Binding along the edge of a β-strand poses a double chemical problem: a partner must satisfy backbone hydrogen bonds while fitting its side chains among the neighbouring nonpolar and charged groups. The site studied here combined such a strand with an adjacent helix in an Lrp/AsnC family transcriptional regulator from Maritimibacter sp. Every structure and effect described below came from computational prediction, and none was measured.

Target sequence: MQIDDTDRRILRRLQAHPGLTAGELAELAGVTPTTCSRRLDRLSRAGVIRGQRAVIDWAALGWEVEVSLRFTLDKTDPRAFDEFLAAARAVPEVTEIQTFLGRVDVRLHVIARDMAHYQQIYRERILVLPHIADIEALMQVAVIAENEALPL

Starting sequence of the 74-residue minibinder: MKKVEIKNKKVQKLLLEFAEFVSENLGVGFNQKHILEVEVEEDGKRKIIRLEVTYDKKSGDSDEELEIVSEEDL

Computed backbone of the complex, before any changes:
Amino acid sequence: MQIDDTDRRILRRLQAHPGLTAGELAELAGVTPTTCSRRLDRLSRAGVIRGQRAVIDWAALGWEVEVSLRFTLDKTDPRAFDEFLAAARAVPEVTEIQTFLGRVDVRLHVIARDMAHYQQIYRERILVLPHIADIEALMQVAVIAENEALPL
Amino acid sequence: MKKVEIKNKKVQKLLLEFAEFVSENLGVGFNQKHILEVEVEEDGKRKIIRLEVTYDKKSGDSDEELEIVSEEDL
Repeated sequence: MQIDDTDRRILRRLQAHPGLTAGELAELAGVTPTTCSRRLDRLSRAGVIRGQRAVIDWAALGWEVEVSLRFTLDKTDPRAFDEFLAAARAVPEVTEIQTFLGRVDVRLHVIARDMAHYQQIYRERILVLPHIADIEALMQVAVIAENEALPL
Repeated sequence: MKKVEIKNKKVQKLLLEFAEFVSENLGVGFNQKHILEVEVEEDGKRKIIRLEVTYDKKSGDSDEELEIVSEEDL
């Protein structure tokens, strides 16, 4: 699929104003509402637009602890990566899993209600994950996210 | 361990809870690093306080460091 200048204008506006209707986006992008709707639909079907999601303040819902866990795995067993990932996907409090090709092998994002709950998750669900060689845990009280726009 | 004066009682409680969590979970069979970063406003400044605890499996030693890593005027 080829992305033209009209598609880029629409994507730029959508990224800056995700809550706008197709008509509102069309006005900002300098196209007709029909063109905007057809382009958005085509971009979605092609997988260029992969979806939309709500960004939720988990603390407002009583989840006051967020931890980034970074793991280095013992890869002596060639199944280490697959076994770790399968086990990690089963942990309900893990909200994100990222894999890497460097010093860190896997990063998990974990949420908990409070420190006592995090300790329970850590002992019962994290420490039992297979093939752990190293853990680095970062807990931050504040969220640091200033700009989520792609350069288009 | 450096002396860091912390006046905010919520921060004091969080640091104590974190230290207890770490102390109860060291000594398992791998290296560990646990970092708490807390943003707090006091004395007309915004500070980031960092407590870091590292456990080395090979030596069996642990190390703790508490410091203010960032300060800016409000």

Initially, the binder's first strand (Asn31 to Glu39) ran beside the target's, while its first helix lay across Met115, Tyr118, Gln119 and Tyr122 of the target. All residues numbered above 100 belong to the target. Each candidate was compared with the baseline, the best design up to that point.

## Candidate 1: I35L

The first change modelled was I35L, and it appeared to impair binding. Like isoleucine, leucine at this strand position formed backbone hydrogen bonds with the target's Ala137 and Met139 and rested against Leu138. The contacts therefore did not explain the loss, and the starting design remained the baseline.

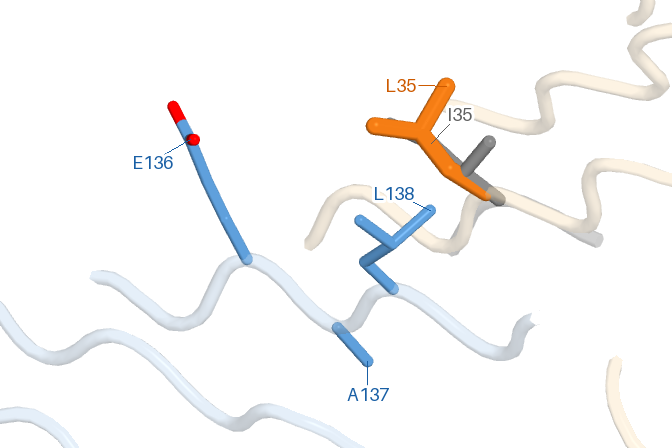
The I35L change beside target Glu136, Ala137 and Leu138, with the old side chain gray, the new one orange and the target's residues blue. Here and below, any dashes link polar atoms that lie close in one sampled model; the text follows the consensus of the predictions, so the two can differ.

## Candidate 2: N31R

For predicted binding, N31R was inconsequential. At the start of the binder's strand, arginine replaced a hydrogen bond to the target's Asp134 with a salt bridge and kept the backbone link to Ile135; binder Phe18 also reached Met139. The charge pair brought no evident advantage, and Asn31 was retained.

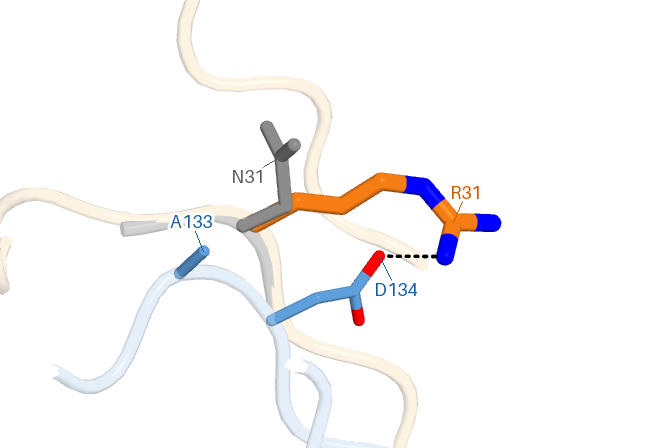
The N31R change with target Ala133 and Asp134.

## Candidate 3: K33I

Swapped into the baseline, K33I severely impaired predicted binding. Lys33 had paired through its backbone with the target's Ile135 and Ala137 while lying against Glu136. With isoleucine, the binder could not be placed reliably. A flexible, positive side chain plausibly suited the acidic neighbour better, and lysine stayed.

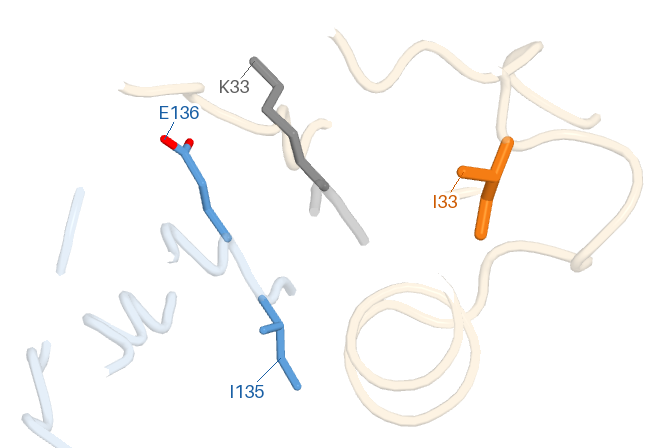
The K33I variant overlaid on the earlier design's pose, with target Ile135 and Glu136.

## Candidate 4: F18M/E39R

Given F18M/E39R, the model expected greatly diminished binding. Phe18 in the binder's helix had touched the target's Met115, and Glu39 at the strand's far end had touched Ala142. No dependable arrangement emerged, so the lost aromatic ring and the reversed charge could not be judged separately. Neither was kept.

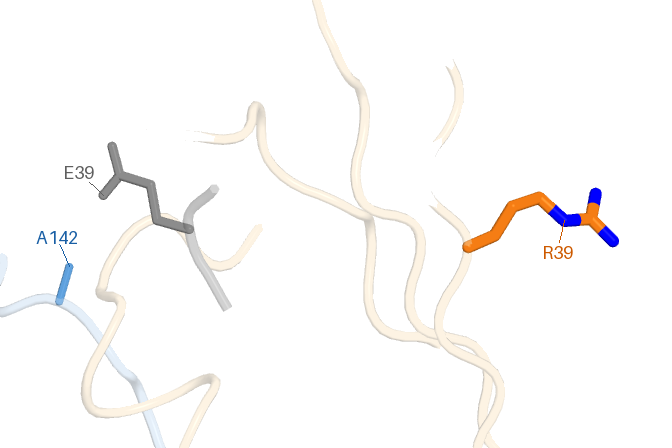
The E39R change, with the variant overlaid on the earlier design's pose, near target Ala142.

## Candidate 5: H34F/E37W

Against the baseline, H34F/E37W was predicted to bind far more weakly. His34 had met the target's Tyr122, while Glu37 had contacted Leu138, hydrogen-bonded to Gln140 and paired with the backbone of Met139 and Val141. Putting large aromatic groups in place of these polar strand residues left the complex uncertain, and the pair was discarded.

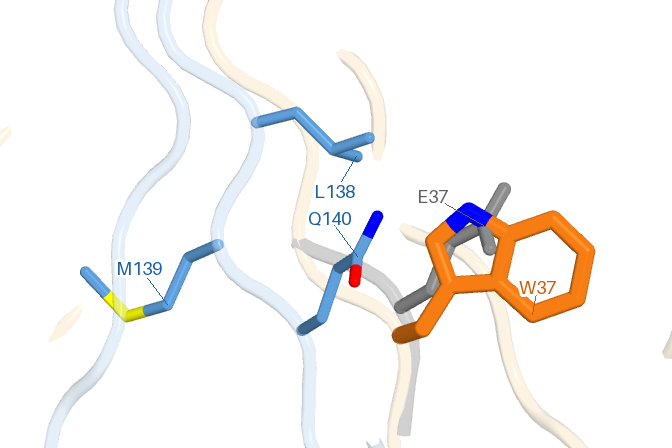
The E37W change with target Leu138, Met139 and Gln140.

## Candidate 6: K13E/F18Y

Modelled next was K13E/F18Y, which appeared to enhance binding. Helix position 13 made no lasting target contact with either residue. Tyr18 kept phenylalanine's contact with the target's Met115 and added Met139, spanning the target's helix and strand, while binder His34 gained a hydrogen bond to Tyr122. Tyrosine seemed the likelier contributor, although the changes were never separated. This candidate became the baseline.

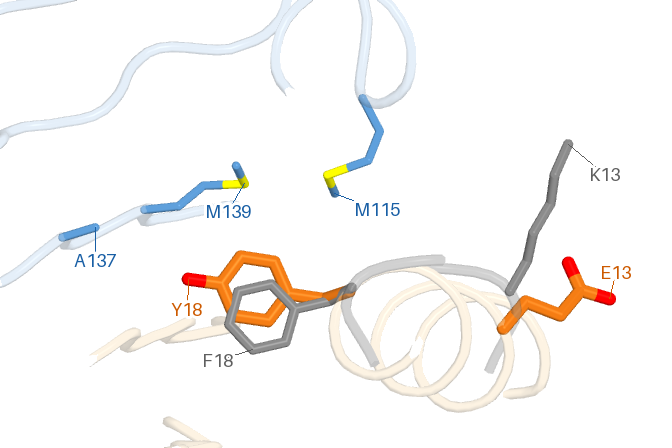
The F18Y and K13E changes, shown with target Met115, Ala137 and Met139.

## Candidate 7: L14H/I35M

For predicted binding, L14H/I35M was very harmful. Leu14 in the binder's helix had made a nonpolar contact with the target's Val141, and Ile35 in this baseline lay against Glu136 and Leu138. The variant had no trustworthy placement. Polar histidine may have suited Val141 poorly, but methionine could also have been responsible, and both were dropped.

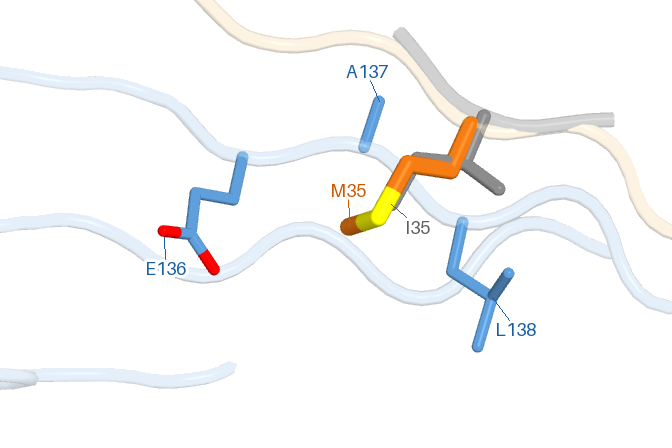
The I35M change with target Glu136, Ala137 and Leu138.

## Candidate 8: K10Y/I35Y

Introduced into the baseline, K10Y/I35Y reduced predicted binding. Tyr10 in the helix settled against the target's Val143, which lysine had only grazed. Tyr35 preserved isoleucine's contacts, and binder Asn31 gained a backbone hydrogen bond to Ala133. These additions offered no explanation for the decline, and the baseline stood.

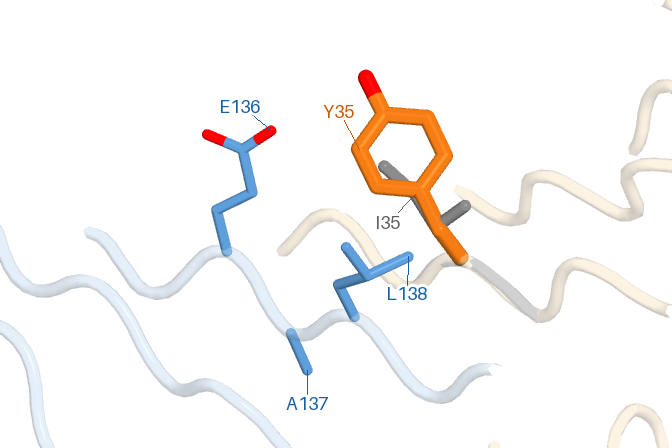
The I35Y change with target Glu136, Ala137 and Leu138.

## Candidate 9: H34W

With H34W, the model expected much poorer binding. His34 had both touched and hydrogen-bonded to the target's Tyr122, whereas tryptophan left the binder's position unresolved. The larger ring was probably too bulky for this spot, an inference consistent with the earlier candidate containing Phe34. The change was rejected.

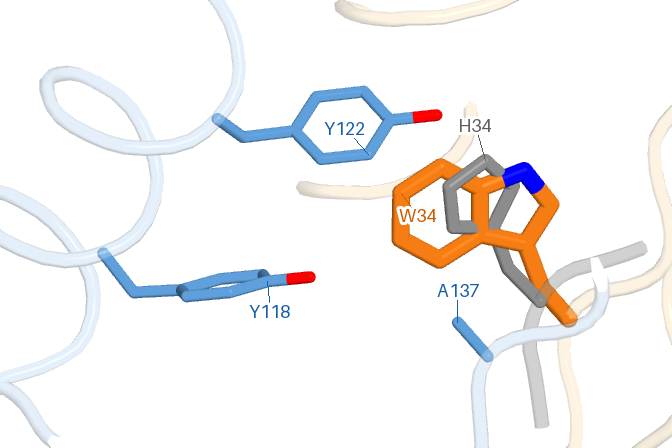
The H34W change with target Tyr118, Tyr122 and Ala137.

## Candidate 10: Q32V

Compared with the baseline, Q32V was about equivalent in predicted binding. Valine gave up this strand residue's hydrogen bond to the target's Tyr122 and only brushed Tyr122 and Ile135. Binder Asn25 also left Tyr122, while Asn31 gained a backbone bond to Ala133. Glutamine's hydrogen bond thus seemed dispensable, but without a gain Gln32 remained.

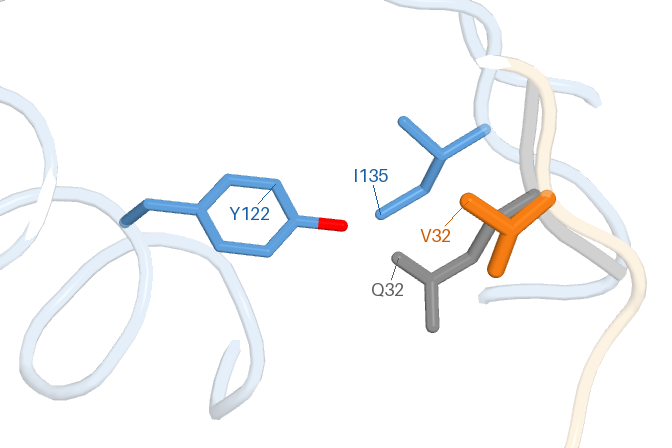
The Q32V change with target Tyr122 and Ile135.

## Candidate 11: K3G

The change modelled here was K3G, and it appeared to leave binding unaffected. Neither lysine nor glycine in this loop near the binder's amino terminus engaged the target consistently, which probably explained the indifference. Lys3 was kept.

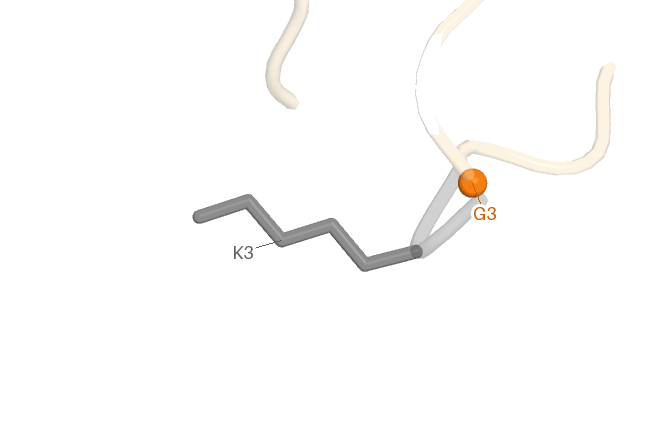
The K3G change, with no target residue near enough to be drawn.

## Candidate 12: N31K/I35V

For predicted binding, N31K/I35V was detrimental. Lys31 preserved the backbone bond to the target's Ile135. The shorter Val35 kept its strand pairing and Leu138 contact but no longer reached Glu136. Elsewhere, binder Glu24 gained a salt bridge to Arg123, and His34 lost its hydrogen bond to Tyr122. The lost contacts may have outweighed the gain, and neither change was adopted.

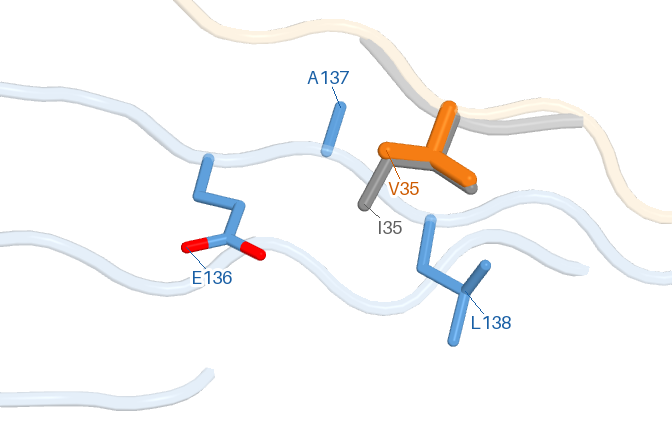
The I35V change with target Glu136, Ala137 and Leu138.

## Candidate 13: E17A/E37K

Placed in the baseline, E17A/E37K sharply lowered predicted binding. Alanine shortened a helix side chain that had rested on the target's Met115, and lysine reversed the charge of the strand residue that had hydrogen-bonded to Gln140. No convincing complex resulted. Either change could have been the cause, and both glutamates stayed.

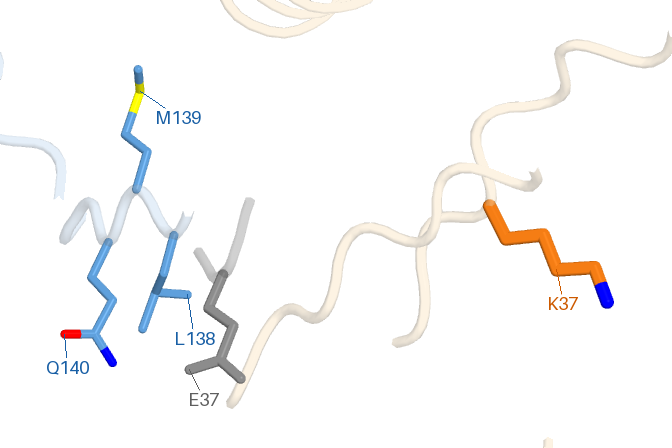
The E37K change, with the variant overlaid on the earlier design's pose, near target Leu138, Met139 and Gln140.

## Candidate 14: L36Y

Given L36Y, the model expected substantially diminished binding. Tyrosine still met the target's Met139, and binder Asn31 gained a backbone bond to Ala133. However, binder Val11, Leu14 and Ile35 lost contact with Val143, Val141 and Glu136, respectively. The larger strand side chain may have pushed the binder's helix off the target, and leucine was retained.

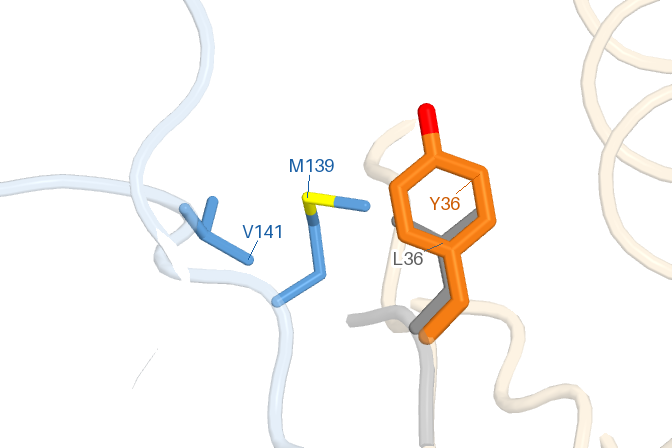
The L36Y change with target Met139 and Val141.

## Candidate 15: L36A/E37Q

Relative to the baseline, L36A/E37Q was predicted to bind much more weakly. Ala36 scarcely reached the target's Met139. Gln37 lost glutamate's hydrogen bonds and Leu138 contact, only skimming Met139 and Val141. Binder Glu39 also lost its backbone pairing with Val141 and Val143 and its contact with Ala142. This end of the strand had apparently peeled away, though neither change could be singled out. Both were discarded.

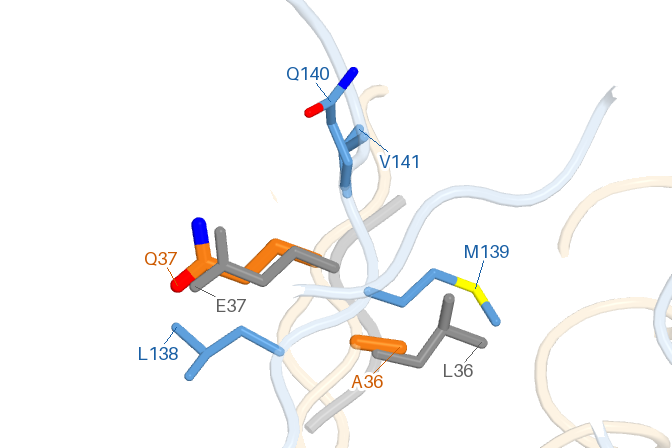
The L36A and E37Q changes with target Leu138, Met139, Gln140 and Val141.

## Candidate 16: K10R/E39V

When K10R/E39V was modelled, it appeared to impair binding. Arg10 lost lysine's faint contact with the target's Val143, while Val39 kept glutamate's backbone pairing and its contact with Ala142. So small a difference did not clearly account for the result, and the baseline was unchanged.

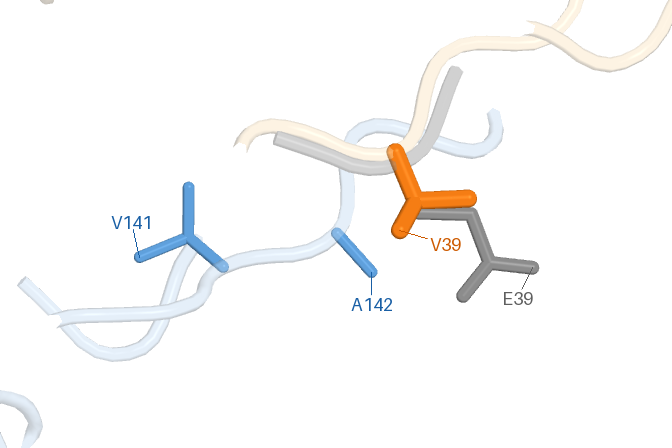
The E39V change with target Val141 and Ala142.

## Candidate 17: H34N

For predicted binding, H34N was beneficial. Asparagine kept the hydrogen bond to the target's Tyr122 without histidine's close packing against it. Binder Asn25 shifted from Tyr122 to Leu127, and Asn31 gained a backbone bond to Ala133. Taken with the phenylalanine and tryptophan candidates, this suggested that a compact polar side chain fitted here with less crowding. The change was carried forward.

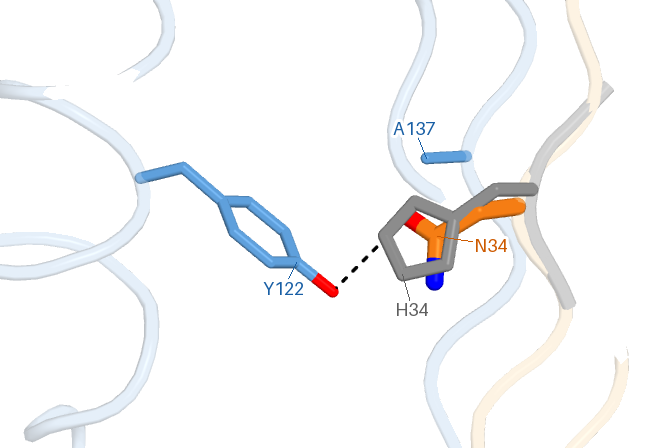
The H34N change with target Tyr122 and Ala137.

## The resulting design

The best design combined K13E/F18Y/H34N. It had a confidently modelled interface and was predicted to bind far better than the starting design.

Final sequence: MKKVEIKNKKVQELLLEYAEFVSENLGVGFNQKNILEVEVEEDGKRKIIRLEVTYDKKSGDSDEELEIVSEEDL

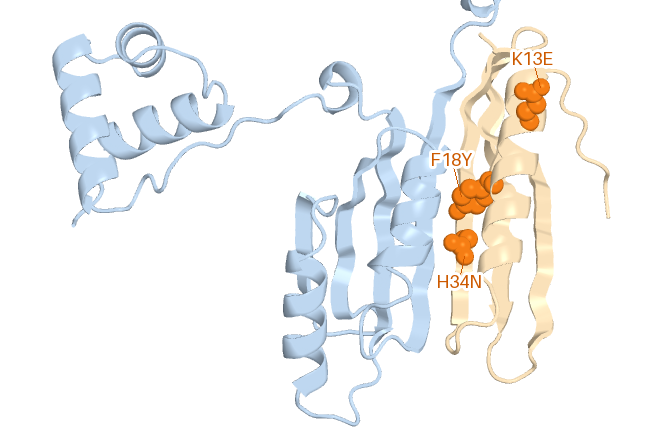
The final complex, with the target pale blue, the binder pale orange and side chains differing from the start as orange spheres.

The predictions favored a continuous binder strand, from residue 31 to 39, paired with the target's backbone from Ala133 to Val143. Along it, they preferred lysine at 33 beside Glu136, a small hydrogen-bonding residue at 34 facing Tyr122, isoleucine at 35 against Leu138, and a medium-sized aliphatic residue such as leucine at 36 against Met139. Every candidate replacing Glu37, the partner of Gln140, fared much worse, although each carried a second change.

On the binder's helix, the predictions favored Tyr18, introduced alongside Glu13, across Met115 and Met139. Leu14 covered Val141, while Phe21 and loop residue Phe30 supplied further nonpolar packing but were never varied. Positions 3, 31 and 32 tolerated the single changes tried. The models argued against bulky aromatics at 34 or 36, isoleucine at 33, and exchanging Ile35 even for its isomer leucine.